The target is a single-stranded DNA-binding protein from an Actinomycetota bacterium.

Target sequence: MADNTITLVGNLTRDPELRFTANGRAVASFGIAVGRRYQVNGEWQEQTSYFNVTAWGDLGENAAASLSKGTRIVVTGRLEQREYTTREGDKRTAIDVIADELGPSPRR

Starting binder sequence: DKFDEQYKEMEKLAKESGDKDLEGEMLNFGNQLVKYHVAKKEGSEDSKERAEVLESWLDSVYEKFMKILNQ

Predicted complex (target, then binder):
């Protein structure tokens, strides 16, 4: 089965939170805010989309050591979707970006 | 589940406030909560380890949410 790919450019919404599994694998979590500008009746508007990013291993440790809330980055990776049905029958989904590479965005 | 109750509380408070930071933390919590339930259902040793990490993140997010709310 082929893996998907995604590239996002945006700013961290929070400092990376680093954890280690019982087996000692590093994993870091943070959010990325991705902005989009468009016009409505000649006036510029902005829409922000938010994605969760998970970084495993050395990438996760390096992200936690070097990145902070507000840092502008480029993320490459893949999307994973998980879903869960509540006891009331409500379906909830989570979309996560599993990072392959993280880099500073020189545009800012 | 106690995290499910926390999430419902956060949804209500974030919507009532209109605060973008509260909404962001609520969305982060909801995302981690789905992953938590999936990991708990899988039941393998790897899934148990992931669930423990996710519990730690859920607790951290809830505490951060409440700090922002009480500012």
């Amino acid at each position: 089965m082929a893996d998907n790919t995604i590239t996002l450019v945006g700013n961290l919404t929070r400092d990376p939170e680093l954890r280690f599994t019982a087996n000692g694998r590093a994993v870091a979590s943070f959010g990325i805010a991705v902005g989009r500008r468009y016009q409505v009746n000649g006036e510029w508007q902005e829409q922000t989309s938010y994605f969760n990013v998970t970084a495993w291993g050395d990438l996760g440790e390096n992200a936690a050591a070097s990145l902070s809330k507000g840092t502008r980055i480029v993320v490459t990776g893949r999307l994973e979707q998980r879903e869960y049905t509540t006891r009331e029958g409500d379906k909830r989904t989570a979309i996560d970006v599993i990072a392959d590479e993280l880099g500073p965005s020189p545009r800012r | 589940d106690k995290f499910d109750e926390q999430y419902k509380e956060m949804e209500k408070l974030a919507k009532e406030s209109g605060d973008k930071d509260l909404e962001g933390e609520m969305l982060n919590f909801g995302n981690q909560l789905v992953k938590y339930h999936v990991a708990k259902k899988e039941g393998s040793e790897d899934s148990k380890e992931r669930a423990e990490v996710l519990e730690s993140w859920l607790d951290s997010v809830y505490e951060k949410f409440m700090k922002i709310l009480n500012q």

All structures and binding outcomes here are computer predictions, and none has been measured.

The first variant, Tyr7→Asp in the binder's helix 1, is predicted to destabilize the complex severely. Tyr7 rests against the target's Arg92, whereas with aspartate the model finds no reliable way to dock the binder. An acid might seem a natural partner for arginine, but charge pairing evidently does not rescue this swap. The starting design remains the running best.

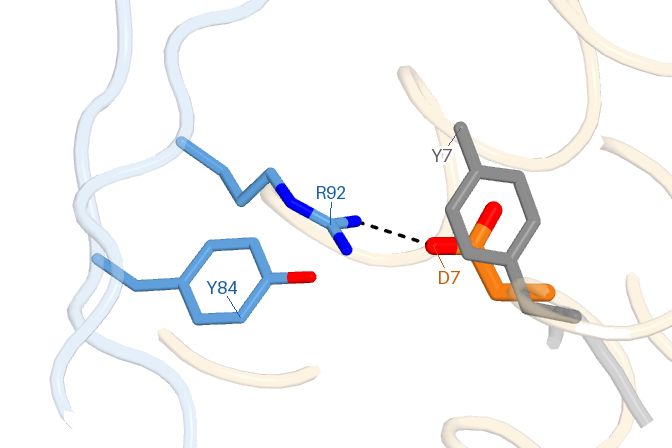
Tyr7→Asp near the target's Tyr84 and Arg92, with the old side chain in gray, the new one in orange and target residues in blue. In every panel, a dashed line is a polar contact in that particular model; the text counts only contacts that most of the models share.

Arg50→Tyr, in helix 3, is predicted to stabilize the complex greatly. The arginine only grazes the target's Trp56, while the tyrosine settles against it. An aromatic ring probably gives the tryptophan a broader, less mobile surface to meet. This variant becomes the running best.

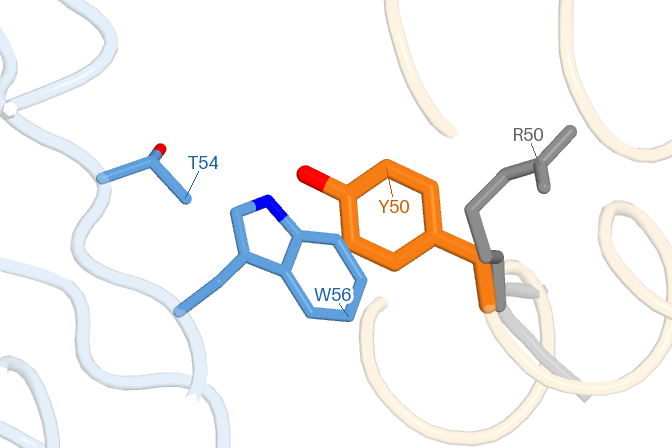
Arg50→Tyr beside the target's Thr54 and Trp56.

His37→Tyr + Glu49→Asp + Tyr50→Arg is predicted to be highly damaging. In helix 2, the new Tyr37 meets the target's Tyr84 as histidine did. In helix 3, the shorter Asp49 keeps a hydrogen bond to the target's Asn23 but loses glutamate's snug fit against Ala22 and Asn23. Arg50 does reach the target's Trp56, and the binder's Asn31 gains a hydrogen bond to the backbone of the target's Ile95. Undoing the earlier tyrosine swap is a likely contributor to the loss, though the other swaps may share the blame. None is kept.

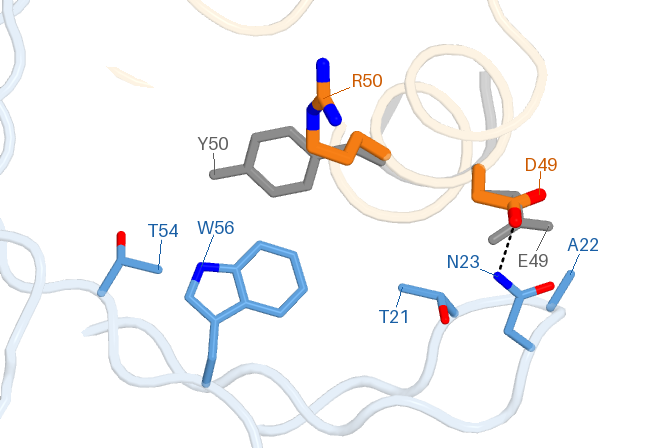
Glu49→Asp and Tyr50→Arg with the target's Thr21, Ala22, Asn23, Thr54 and Trp56.

With Lys64→Phe, in helix 3, the prediction is a strongly destabilized complex. The lysine only brushes the target's Arg14, yet its replacement leaves the binder's placement uncertain. So marginal a contact does not explain the result, and the running best keeps its lysine.

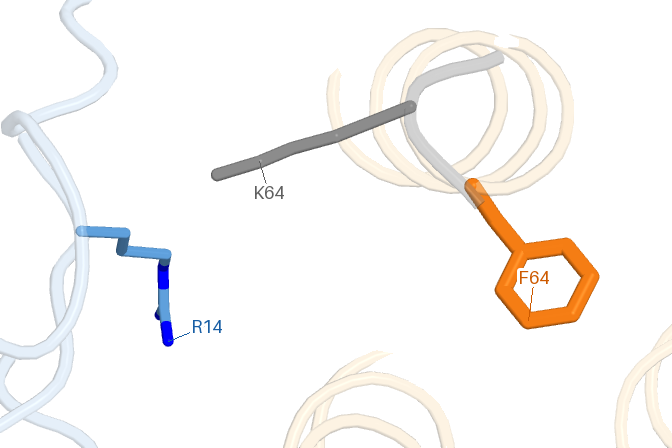
Lys64→Phe near the target's Arg14, with the variant overlaid on the earlier design's pose.

Asn28→Phe, in helix 2, is predicted to do substantial damage. Asparagine's hydrogen bond to the target's Arg14 gives way to a ring lying against Arg14 and Ser29. Nearby, the binder's Glu25 gains a salt bridge to Arg14, and its Leu27 reaches the target's Tyr50. Farther off, however, the binder's Val34 loses the target's Tyr84, and its Glu49 lets go of the target's Asn23. In these surroundings the ring may shift the binder, gaining local contacts at the expense of distant ones. The swap is set aside.

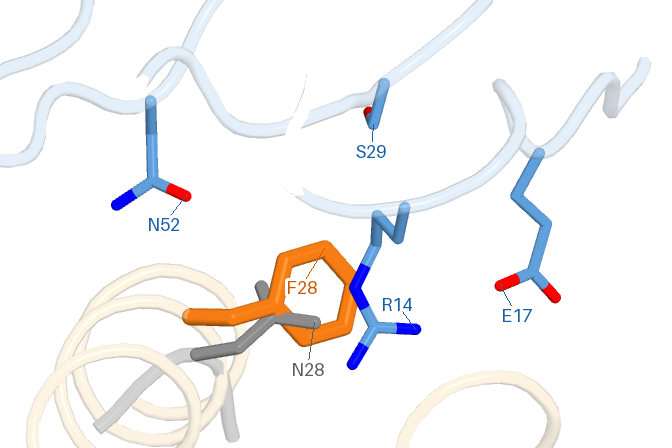
Asn28→Phe among the target's Arg14, Glu17, Ser29 and Asn52.

The variant Tyr7→Leu + Glu23→Lys + Asn28→Pro is predicted to destabilize the complex sharply. No dependable binding arrangement emerges. Tyr7 had touched the target's Arg92 and Asn28 had bonded to its Arg14, while the binder's Glu23 had no lasting partner on the target. Proline lacks a backbone amide hydrogen and could disrupt helix 2, but its effect cannot be separated from the others. The running best stands.

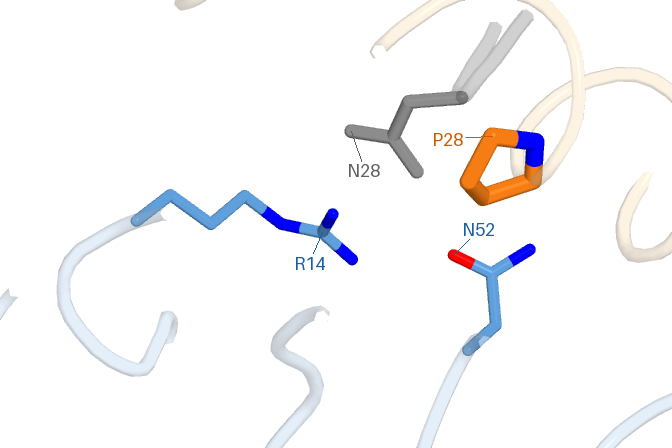
Asn28→Pro near the target's Arg14 and Asn52, with the variant overlaid on the earlier design's pose.

For Tyr7→Trp + Asn31→Glu + Val34→Thr, the predicted damage is severe. The model cannot place this binder with confidence. Besides altering the contact with the target's Arg92, the variant puts a charge where Asn31 lay against the target's Asn52. It also adds a hydroxyl at Val34, which nestles between the target's strand segments Arg82 to Tyr84 and Arg92 to Ala94. Either added polar group could be costly to bury, though neither is tested alone here. These swaps are dropped.

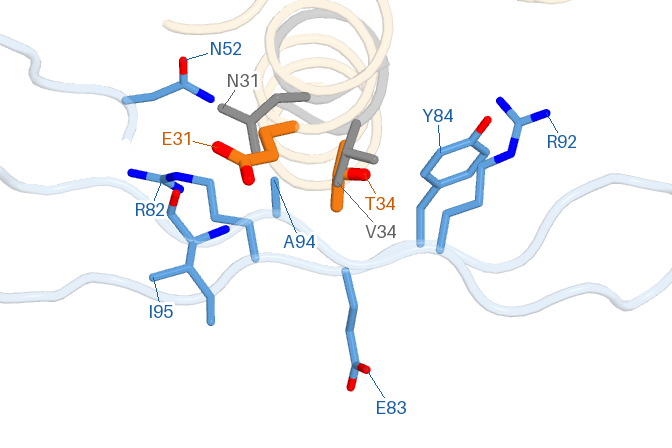
Val34→Thr and Asn31→Glu near the target's Asn52, Arg82, Tyr84, Arg92 and Ile95, with the variant overlaid on the earlier design's pose.

Val34→Asp by itself is predicted to be very damaging. Valine's close fit between those strand segments is replaced by no trustworthy docking at all. Although the target's Arg82 and Arg92 are positively charged, this site probably presents mostly the nonpolar parts of its side chains, where a carboxylate would lose water without enough compensation. Val34 stays.

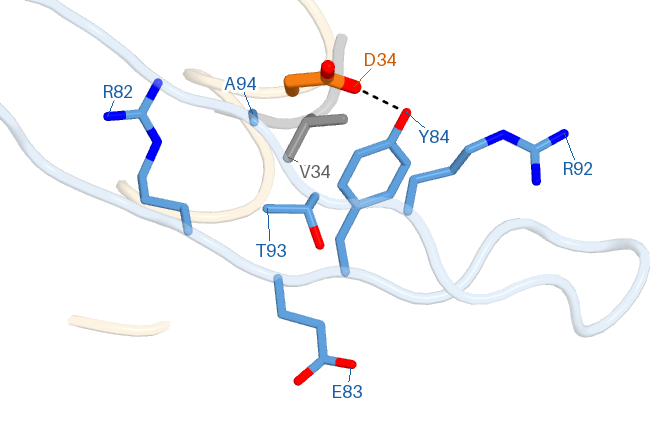
Val34→Asp among the target's Arg82, Glu83, Tyr84, Arg92, Thr93 and Ala94.

Tyr7→Asn is predicted to be tolerated, with essentially no change. Asparagine scarcely reaches the target's Arg92, while the binder's Asn31 gains a hydrogen bond to the target's Asn52. The ring therefore seems dispensable. Since asparagine and aspartate are similar in size, the earlier loss with aspartate may stem from its charge, although the contacts do not show how. The running best retains Tyr7.

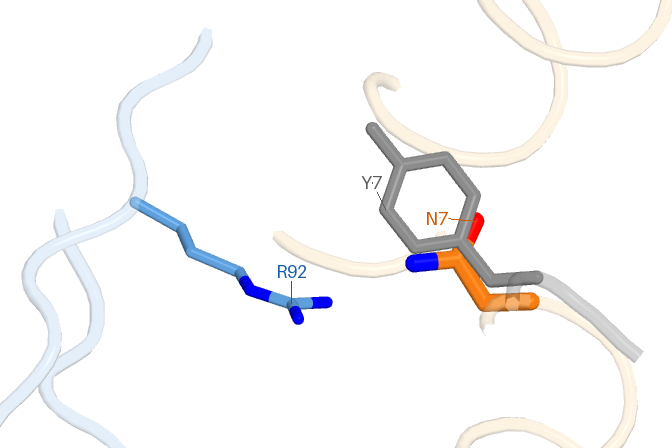
Tyr7→Asn beside the target's Arg92.

Gly24→Phe + Asn28→Phe + Trp57→Ile is predicted to be strongly advantageous. In helix 2, Phe24 reaches the target's Thr13, where glycine made no lasting contact, and Phe28 trades the hydrogen bond to Arg14 for a broad fit against the target's Arg14, Glu17, Ser29, Phe30 and Asn52. In helix 3, Ile57 stays against the target's Glu17 and Arg19 but gives up tryptophan's bond to the Glu17 backbone and its reach to Val27, Ala28 and Ser29.

Elsewhere, the binder's Asp21 and Glu25 form salt bridges with the target's Lys69 and Arg14, respectively, and its Leu27 meets the target's Tyr50. The binder's Gln32 loses its bond to the target's Ser29, and its Val53 leaves the target's Val27. Because Phe28 alone was damaging, its effect appears to depend on its neighbors. Perhaps removing the bulky tryptophan makes room for it near Ser29, but no single swap can claim the gain. All three enter the new running best.

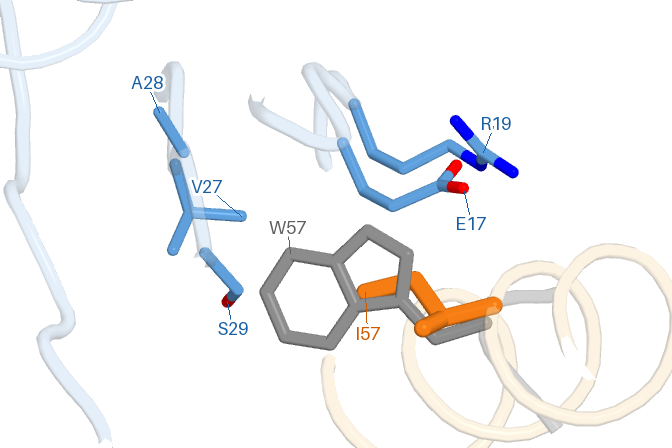
Trp57→Ile with the target's Glu17, Arg19, Val27, Ala28 and Ser29.

A large destabilization is predicted for Leu27→Pro, in helix 2. Proline still touches the target's Tyr50, but the binder's Gln32 loses a hydrogen bond to the target's Asn52, and its Val34 and Glu49 slip away from the target's Glu83 and Ala22. Such scattered losses suggest that proline distorts the helix and unsettles the wider interface. It is not adopted.

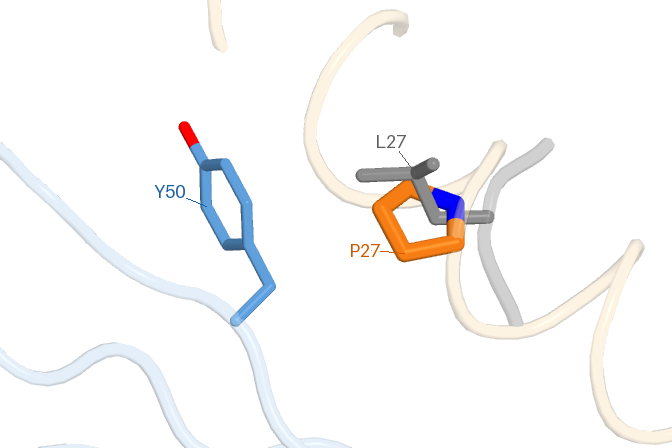
Leu27→Pro beside the target's Tyr50.

Leu27→Ile is predicted to leave the complex about as stable as before. Isoleucine preserves the contact with the target's Tyr50, which the binder's Phe28 now also touches. The binder's Asp4 gains a hydrogen bond to the target's Tyr84, while its Asn31 exchanges bonds to the target's Asn52 and Ile95 backbone for contact with Ala94. A similar nonpolar side chain apparently serves equally well, and the running best keeps Leu27.

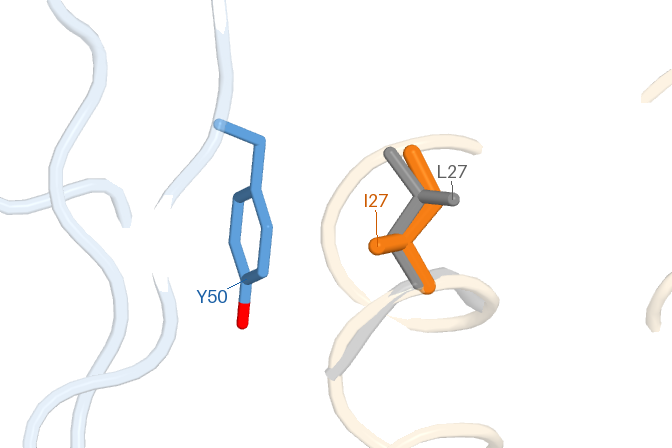
Leu27→Ile beside the target's Tyr50.

Asn31→Val + Gln32→Tyr + Ser56→Tyr is predicted to destabilize the complex heavily. The binder no longer has a well-defined position. In the running best, Asn31 and Gln32 hydrogen-bond to the target's Asn52, Asn31 also bonds to its Ile95 backbone, and Ser56 in helix 3 bonds to its Arg19. Valine's side chain cannot make such bonds, and the tyrosines may be too large to reproduce them. The individual costs are unknown, and all three swaps are discarded.

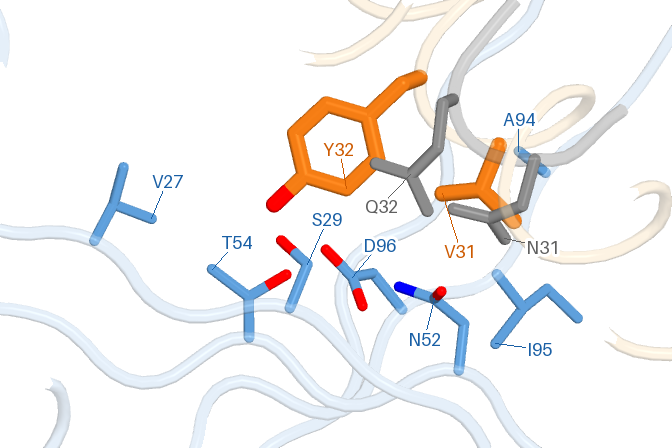
Asn31→Val and Gln32→Tyr near the target's Ser29, Asn52, Thr54, Ile95 and Asp96, with the variant overlaid on the earlier design's pose.

The combination Tyr7→Lys + Glu25→Gln + Lys35→Arg is predicted to be damaging, though less drastically. Lys7 loses touch with the target's Arg92. Gln25 replaces the salt bridge to the target's Arg14 with close contact and hydrogen bonds to Arg14 and the Thr13 backbone. In helix 2, Arg35 retains the salt bridge to the target's Asp96 and lies against it, but lacks lysine's hydrogen bond to Thr54. Each swap also makes the binder more positive or leaves its charge unchanged, which may suit this arginine-rich surface poorly. The running best is unchanged.

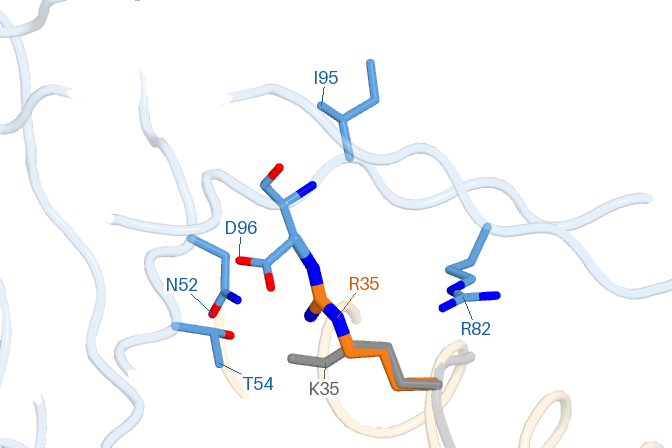
Lys35→Arg with the target's Asn52, Thr54, Arg82, Ile95 and Asp96.

Val53→Trp, in helix 3, brings a large predicted destabilization. Valine fits against the target's Arg19 and Thr21, whereas tryptophan touches Arg19 and Val27. The binder's Tyr50 also loses the target's Trp56, suggesting that the larger side chain displaces the helix and sacrifices a valuable aromatic contact. Val53 is retained.

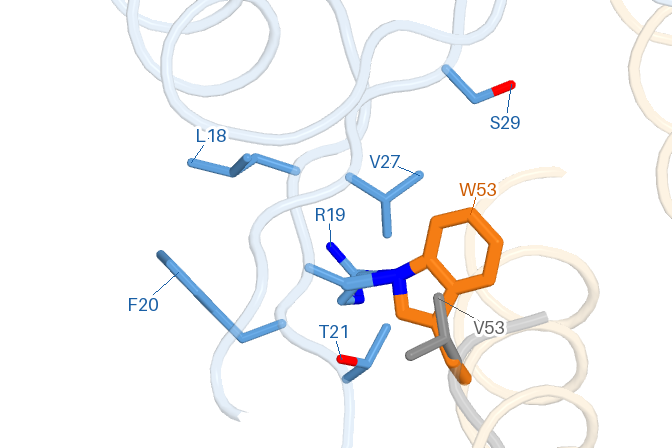
Val53→Trp near the target's Arg19, Phe20, Thr21, Val27 and Ser29.

Glu25→Gln + Phe28→Ala + His37→Tyr is predicted to be deeply damaging. The model offers no convincing docked structure. The variant removes the charge that paired with the target's Arg14, strips away the ring spanning its Arg14, Glu17, Ser29, Phe30 and Asn52, and alters the contact with its Tyr84. Losing the ring is a plausible cause, but the other swaps have also appeared only in damaging combinations. None is carried forward.

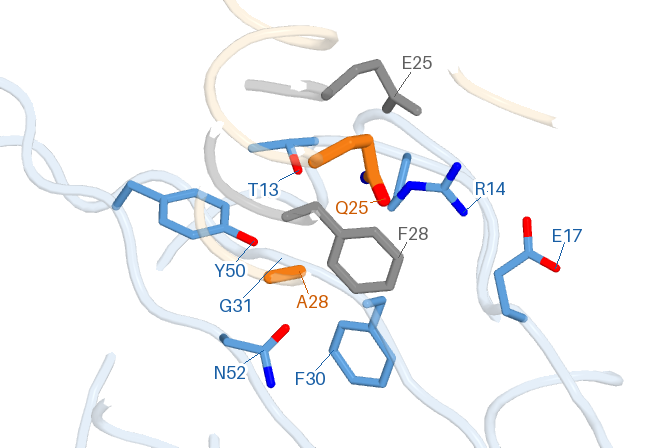
Phe28→Ala and Glu25→Gln near the target's Thr13, Arg14, Glu17, Phe30 and Asn52, with the variant overlaid on the earlier design's pose.

The best design overall carries Gly24→Phe + Asn28→Phe + Arg50→Tyr + Trp57→Ile. It has a confidently modelled interface and is predicted to form a much more stable complex than the starting binder.

Final binder sequence: DKFDEQYKEMEKLAKESGDKDLEFEMLFFGNQLVKYHVAKKEGSEDSKEYAEVLESILDSVYEKFMKILNQ

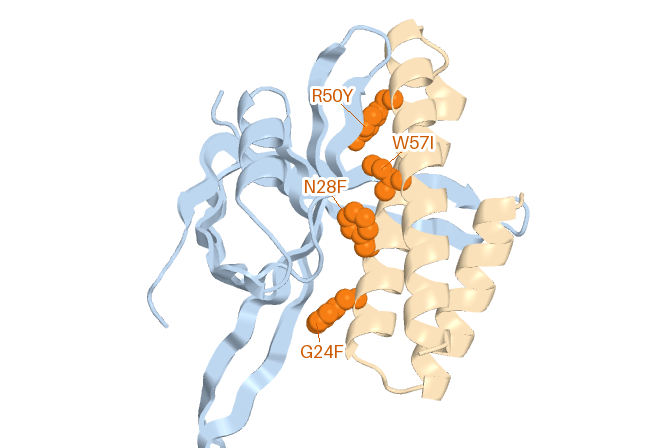
The whole final complex, with the target in pale blue, the binder in pale orange and side chains that differ from the start as orange spheres.

Against this target, the predictions favor a binder whose helices 2 and 3 lay well-fitted nonpolar side chains across the strands. The clearest single-position preferences are an aromatic ring at binder position 50 against the target's Trp56, a compact nonpolar residue at 34 near its Arg82 and Arg92, valine rather than tryptophan at 53, and leucine or isoleucine at 27 against its Tyr50. The binder's Phe24, Phe28 and Ile57 are favored as a set.

The favored design also keeps polar partners, although their separate worth is untested: Asn31 and Gln32 for the target's Asn52, Ser56 for its Arg19, and Asp21, Glu25 and Lys35 for its Lys69, Arg14 and Asp96, respectively. Binder position 7 accepts tyrosine or asparagine. The predictions disfavor aspartate at 7 or 34, proline within helix 2, phenylalanine at 64, and phenylalanine at 28 without its accompanying swaps.